Researcher: The target is the Daphnia Swi5-dependent recombination DNA repair protein 1 homolog.

Target sequence: MENSMEQIIKRIKEKEEILRKLKMVKLHRAKHNTTELENLIKEWLGVCQQTLQDLEQKLKDQSSDSADIGIPKILEHLNIEPELVGYSIEDEMFTN

Starting minibinder: NELEEELEEIREEKKEVKELAEEIKRYRKIFLKILGLMVEQIEESGDDDEESKEKVKKRSKKGPELYSEAIEEISEELDSLFKILEN

In silico complex, binder last:
Amino acid sequence: MENSMEQIIKRIKEKEEILRKLKMVKLHRAKHNTTELENLIKEWLGVCQQTLQDLEQKLKDQSSDSADIGIPKILEHLNIEPELVGYSIEDEMFTN
Amino acid sequence: NELEEELEEIREEKKEVKELAEEIKRYRKIFLKILGLMVEQIEESGDDDEESKEKVKKRSKKGPELYSEAIEEISEELDSLFKILEN
Repeated sequence: MENSMEQIIKRIKEKEEILRKLKMVKLHRAKHNTTELENLIKEWLGVCQQTLQDLEQKLKDQSSDSADIGIPKILEHLNIEPELVGYSIEDEMFTN
Repeated sequence: NELEEELEEIREEKKEVKELAEEIKRYRKIFLKILGLMVEQIEESGDDDEESKEKVKKRSKKGPELYSEAIEEISEELDSLFKILEN
């Protein structure tokens, strides 16, 4: 008799706690999602690409145009895989 | 069972955030290499190329600080939420 009432009260408190936790999950998802981080990665990629283009232009402005000046050579010098910055050596352009 | 489903979803989100954080760290490292070489070229030229200096200044300030803040905020919230859900 006393155990039955205590069990009912305990189950009610457990269900209330579960509901509270689920509300916290909903609040987290309304505030954050991984889309924000993915957009920041795209921004980083864009900044890397734009800075590479600026560097290429700076180098060409400082010296005569030679076959050794270009984004592929800059990436080789820095030991950066072209795919990491979205550069296609075959197409000689960024692929996004 | 709903709570267990949310725990698994949070676990997957933590893994995804961790993977995105590593990718961001790689891009930050790449960016710093590129920016560093650009700074070296500006110093070696010894000219008054204020346009290039301003570009370096703007880019050195922009994305990297916001990335670190966003990753830490989301990671901390996920850790806190996971602890609450486990108990």

Modeller: Every structure and every verdict on binding here comes from a prediction of the interface, not from a measurement.

Researcher: The first change is P64A, in the binder's second helix, where Pro64 rests against target Trp44. What happens?

Modeller: The design ranks better and becomes the reference. Ala64 has no lasting target contact, but binder Arg59 gains a hydrogen bond to target Gln50, and binder Lys62 a salt bridge to target Glu43, while binder Lys55 loses its bridge to target Asp54. Proline disrupts helices, so alanine may help this one position its side chains.

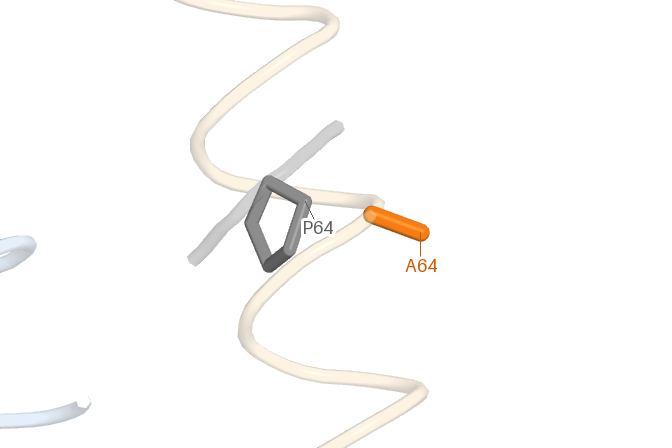
P64A, with the old binder overlaid on the new pose: the old side chain is gray, the new one orange, and target residues, blue in other close-ups, are too distant to appear. In every panel, a dashed line is a polar contact in that particular model; the discussion ignores those that don't recur across predictions.

Researcher: With Ala64 kept, what about F31A and R59S? Phe31 touches target Trp44 and Val47, while Arg59 meets target Gln50 and Thr51 and pairs with Asp54.

Modeller: The modelled interaction gets much weaker. Ala31 reaches only target Trp44, and Ser59 merely grazes target Val47 and Thr51. Losing either the aromatic packing or the arginine's polar bonds could be responsible.

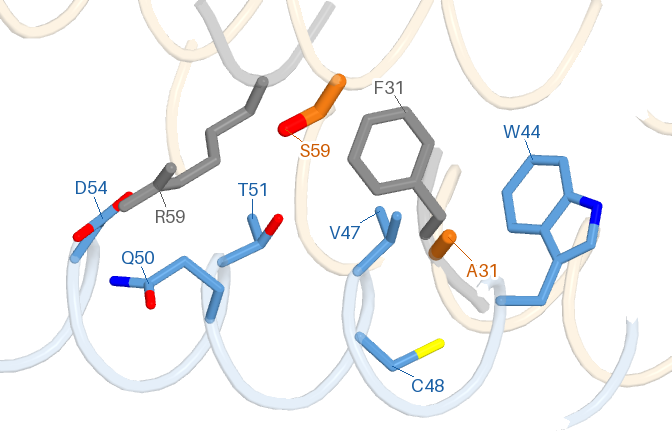
F31A and R59S, with target Trp44, Val47, Gln50, Thr51 and Asp54.

Researcher: Next come Q41Y and N87W. Gln41 touches target Leu59 and makes a backbone hydrogen bond with Gln62; the terminal Asn87 makes one with target Lys21.

Modeller: The ranking hardly moves, so the reference stays. Tyr41 lies against target Leu55 and Leu59, and Trp87 against target Lys21, Met24 and Val25. The added packing may just offset the lost hydrogen bonds.

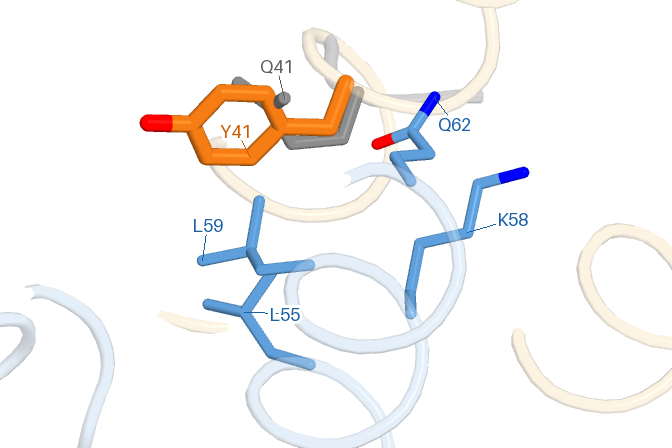
Q41Y beside target Leu55, Lys58, Leu59 and Gln62.

Researcher: And D49Y with L66M? Asp49, in a binder loop, forms a salt bridge with target Lys58. Leu66, in the second helix, contacts target Leu40, Glu43 and Trp44.

Modeller: This is a far poorer predicted binder. Tyr49 only brushes target Lys58. Met66 keeps the leucine's partners and adds target Val47, but binder Lys62 loses its bridge to target Glu43. The missing charge pairs are a plausible cause, though neither change can be blamed alone.

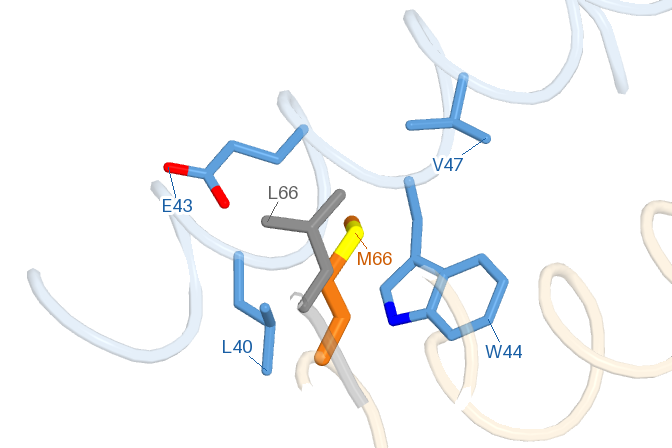
L66M among target Leu40, Glu43, Trp44 and Val47.

Researcher: Suppose L66M comes with I24V instead. Ile24, in the first helix, sits against target Ile41.

Modeller: That design ranks worse. Val24 still touches target Ile41, and Met66 again adds Val47. Once more, binder Lys62 loses its bridge and binder Arg59 leaves target Thr51. The repetition suggests that methionine disturbs the second helix's contacts, although the shorter valine may also cost something.

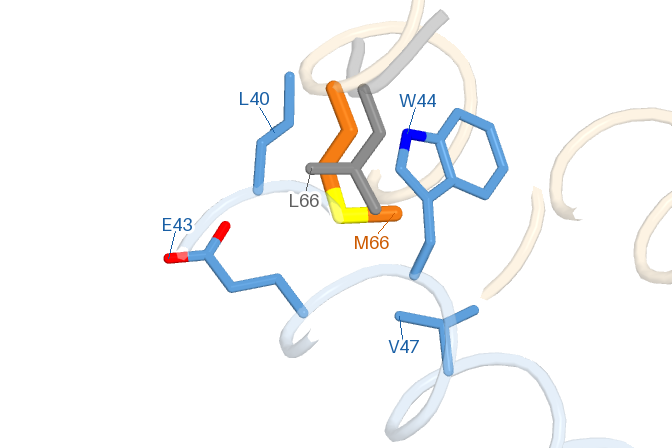
L66M in the design with I24V, facing target Leu40, Glu43, Trp44 and Val47.

Researcher: What of E2H and S45T, at opposite ends of the first helix? Glu2 skims target Leu22, and Ser45 skims target Lys58 and Gln62.

Modeller: Predicted binding is essentially unchanged. His2 finds no stable partner, and Thr45 keeps the same faint contacts. Both positions seem too peripheral for these changes to matter.

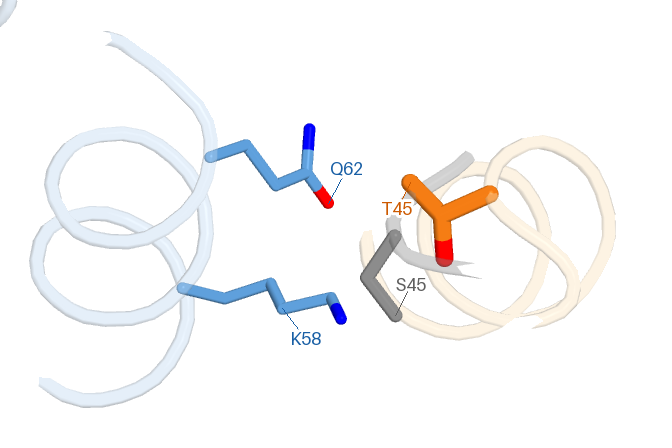
S45T near target Lys58 and Gln62, with the old binder overlaid on the new pose.

Researcher: How do E13L and E76D fare? Glu13, in the first helix, touches and hydrogen-bonds to target His28. Glu76, in the third, has no regular target contact.

Modeller: They rank level with the reference. Leu13 gives up the hydrogen bond and lightly touches target Ala30 and Thr34, while Asp76 stays out of contact. That bond appears dispensable.

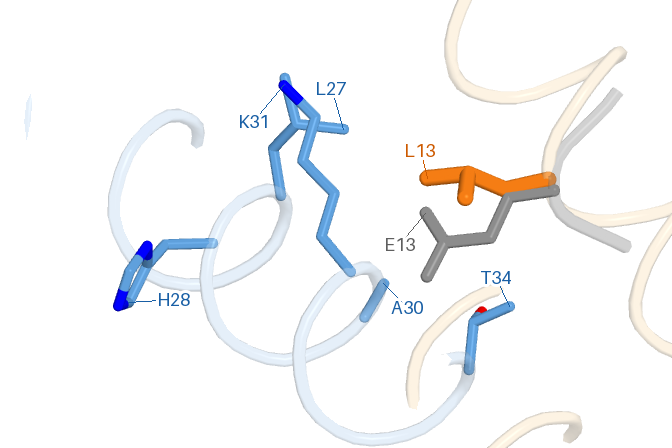
E13L with target Leu27, His28, Ala30, Lys31 and Thr34.

Researcher: Then S60L alone, at a second-helix serine with no persistent target contact?

Modeller: The modelled interface is about as good as before. Leu60 has no partner either, so its hydrophobic bulk probably finds nothing on the target to cover.

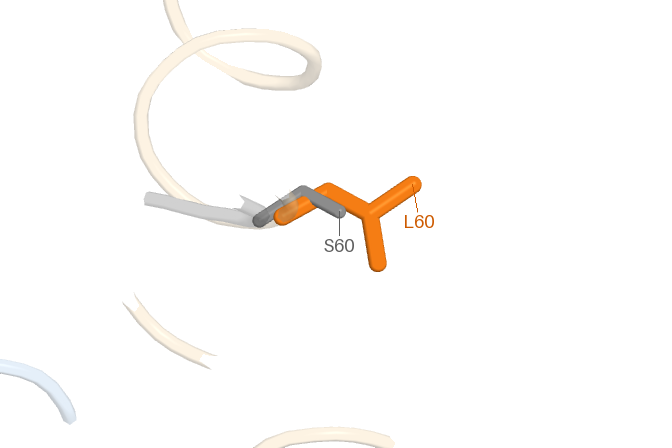
S60L, with no target residue near enough to show.

Researcher: What does I30K do? Ile30, in the first helix, nestles against target Cys48, Ile80 and Leu84.

Modeller: The design ranks far worse. Its pose is too uncertain to assign contacts to Lys30. The likely problem is that a charged group would have to shed water to enter a hydrophobic patch, with no opposite charge among those residues to compensate.

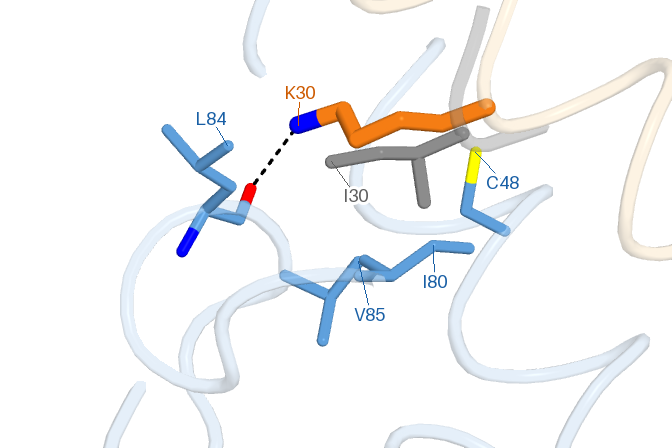
I30K with target Cys48, Ile80, Leu84 and Val85.

Researcher: And I71L? Ile71 sits in the third helix without consistently touching the target.

Modeller: There is no real difference in rank. Leu71 also stays clear of the target, as seems reasonable for a similar side chain outside the contact surface.

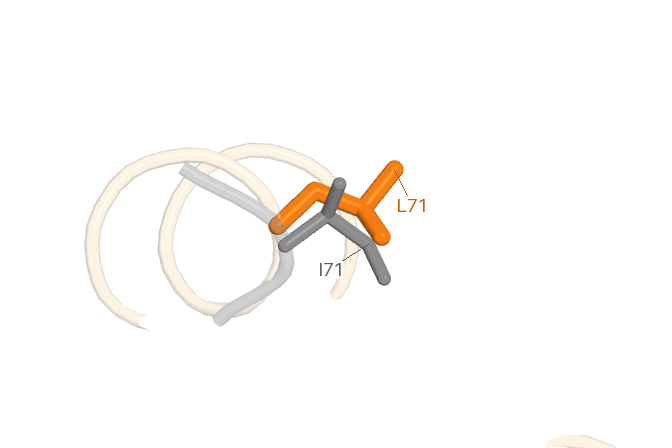
I71L, with no target residue within drawing distance.

Researcher: Further along that helix, Ile84 contacts target Met24, Val25 and His28. What follows from I84T?

Modeller: The modelled interaction holds steady. Thr84 keeps none of those contacts reliably, while neighbouring binder Leu85 picks up target Leu22. The isoleucine's packing apparently contributes little or is easily replaced.

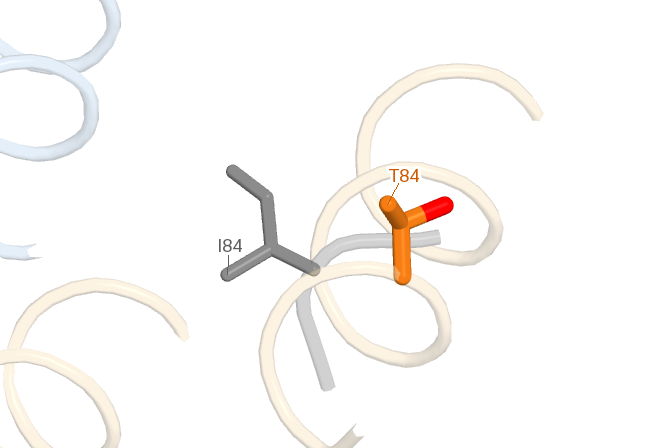
I84T, with the old binder overlaid on the new pose and no target residue close enough to draw.

Researcher: Consider I10L with I74Y. Ile10, in the first helix, touches target Val25; Ile74, in the third, touches target Leu37.

Modeller: The modelled interface improves, and both changes join Ala64 in the reference. Leu10 still meets target Val25. Tyr74 keeps target Leu37, adds His28, His32 and Asn33, and hydrogen-bonds to the backbone of Thr34. Binder Glu73 and Glu77 also gain salt bridges to target Lys31. A ring tipped with a hydroxyl plausibly suits this target loop, offering both packing and a backbone partner, but its effect cannot be separated from that of Leu10.

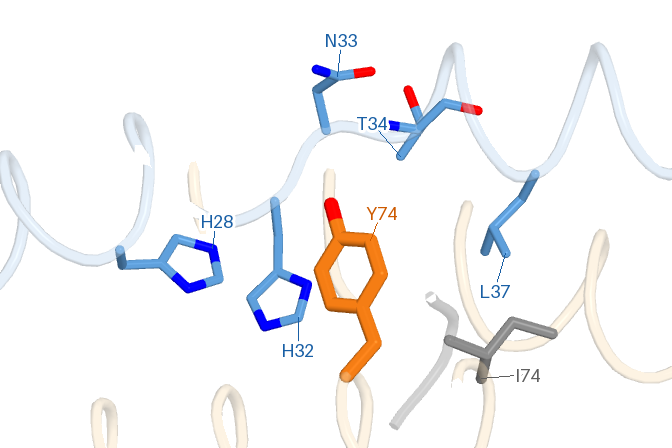
I74Y with target His28, His32, Asn33, Thr34 and Leu37, the old binder overlaid on the new pose.

Researcher: On that reference, what about A70Q and I84T? In the third helix, Ala70 has no settled partner, and Ile84 now touches only target Met24.

Modeller: The design ranks about the same. Gln70 just reaches target Glu36, and Thr84 retains Met24. The glutamine's contact is probably too slight to help.

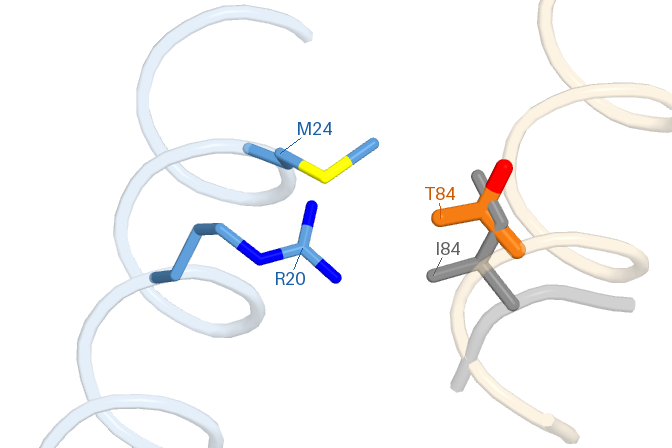
I84T in the design with A70Q, beside target Arg20 and Met24.

Researcher: And I84T by itself, starting from that same contact with target Met24?

Modeller: It is a comparable predicted binder. Thr84 preserves the contact, again suggesting that this position accepts a smaller, more polar residue. Binder Glu73 loses its bridge to target Lys31 at no evident cost.

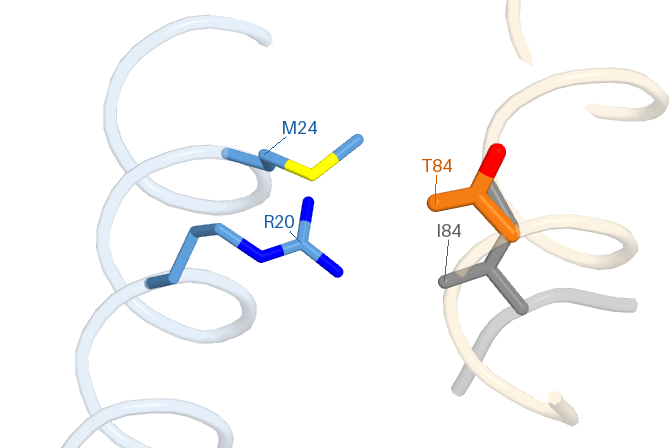
I84T beside target Arg20 and Met24.

Researcher: What if E77D accompanies I84T? Ile84 meets target Met24, while Glu77 pairs with target Lys31 and hydrogen-bonds to His32.

Modeller: The modelled strength stays much the same. Asp77 keeps both polar interactions and also leans on target His32, and Thr84 still meets Met24. The shorter acid seems to have enough reach.

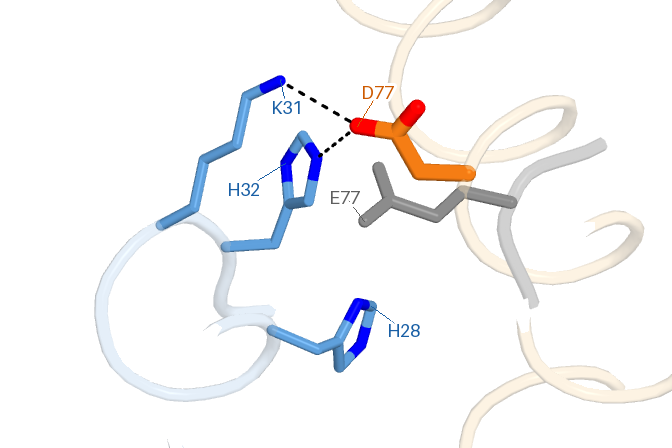
E77D with target His28, Lys31 and His32.

Researcher: How about Y67V with I71L? Tyr67, in a binder loop, grazes target Trp44, and Ile71 now grazes target Leu37.

Modeller: The modelled interaction gets weaker. Val67 sits against target Trp44 and Leu71 has no regular contact; elsewhere, binder Ile24 loses target Leu40, among other shifts. I71L was neutral on the earlier reference, which points tentatively to Y67V, but the contacts offer no clear explanation.

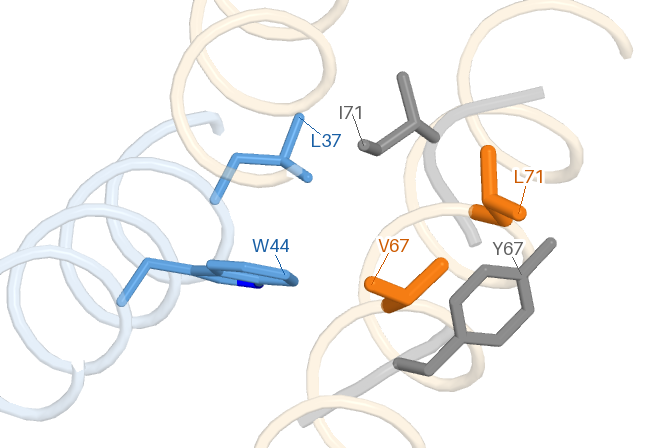
Y67V and I71L with target Leu37 and Trp44.

Researcher: What happens with F31V? Phe31, in the first helix, lies against target Trp44 and Val47.

Modeller: The modelled interface deteriorates sharply. Val31 touches both residues and even adds target Cys48, although binder Ile34 loses Cys48 and binder Lys62 loses target Val47. A small branched side chain probably cannot fill the space as the broad ring does, even with the same neighbours. That also fits the design containing Ala31.

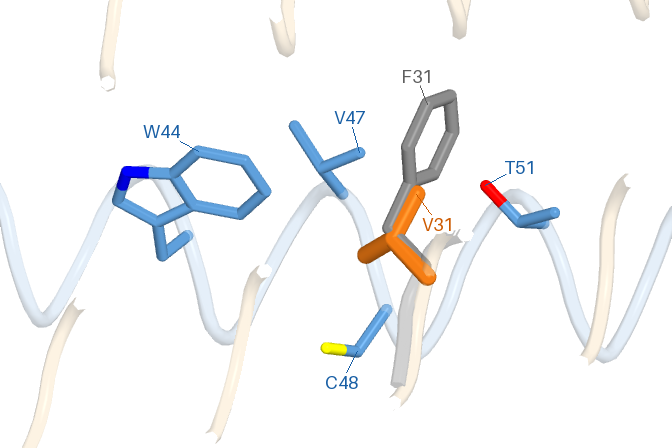
F31V among target Trp44, Val47, Cys48 and Thr51.

Researcher: And L37K with I84T? Binder Leu37, in the first helix, contacts target Leu55 and Leu78, and Ile84 contacts target Met24.

Modeller: The rank is effectively unchanged, and neither change is kept. Lys37 maintains both leucine contacts and hydrogen-bonds to target His77, while Thr84 stays on Met24. Lysine may be tolerated here because its carbon chain supplies packing while its tip finds a polar partner.

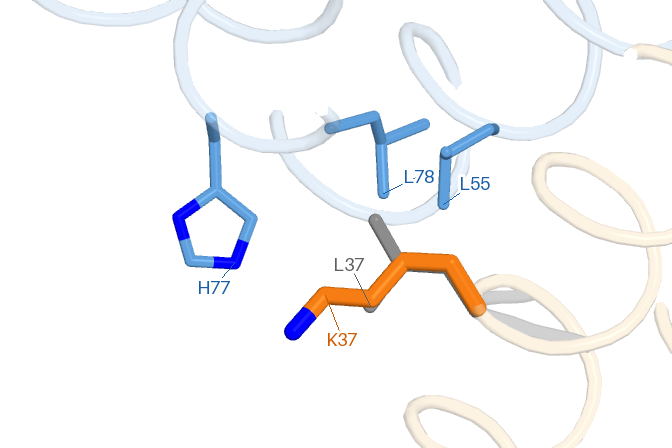
L37K with target Leu55, His77 and Leu78.

Researcher: Which design is best overall?

Modeller: The one carrying P64A, I10L and I74Y. It ranks far better than the start, and its interface is predicted with confidence.

Its sequence is: NELEEELEELREEKKEVKELAEEIKRYRKIFLKILGLMVEQIEESGDDDEESKEKVKKRSKKGAELYSEAIEEYSEELDSLFKILEN

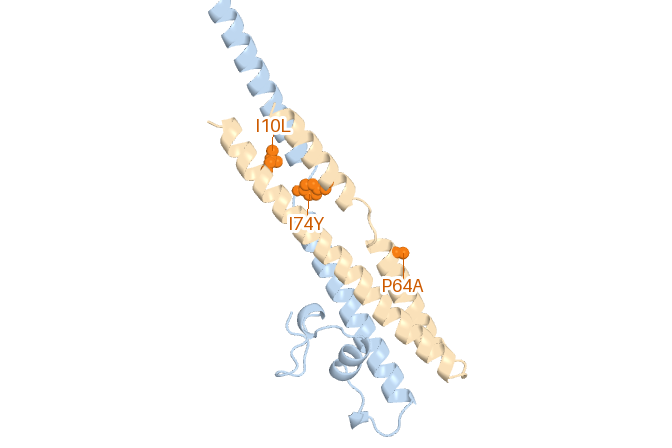
The final complex, with the target pale blue, the binder pale orange and the side chains that differ from the start as orange spheres.

Researcher: So what does this target want from a binder?

Modeller: The predictions favor a hydrophobic face along the binder's first helix. The clearest needs are a large aromatic residue at position 31, against target Trp44 and Val47, and a nonpolar one at 30, against target Cys48, Ile80 and Leu84. Binder Leu20, Ile24, Tyr27, Ile34 and Met38 extend that face, though none is changed on its own.

Around it, the favored design matches charges: binder Asp49 with target Lys58, Arg59 with target Asp54, Lys62 with target Glu43, and an acid at 77 with target Lys31. The predictions also prefer alanine to proline at binder position 64, and reward Tyr74 against the target loop around His32, together with Leu10.

They argue most directly against lysine at binder position 30 and shrinking Phe31. Paired changes also suggest caution in replacing binder Ile24, Asp49, Arg59, Leu66 or Tyr67. Binder positions 2, 13, 37, 41, 45, 60, 70, 76, 84 and 87 appear more forgiving, but the changes made there bring no predicted gain.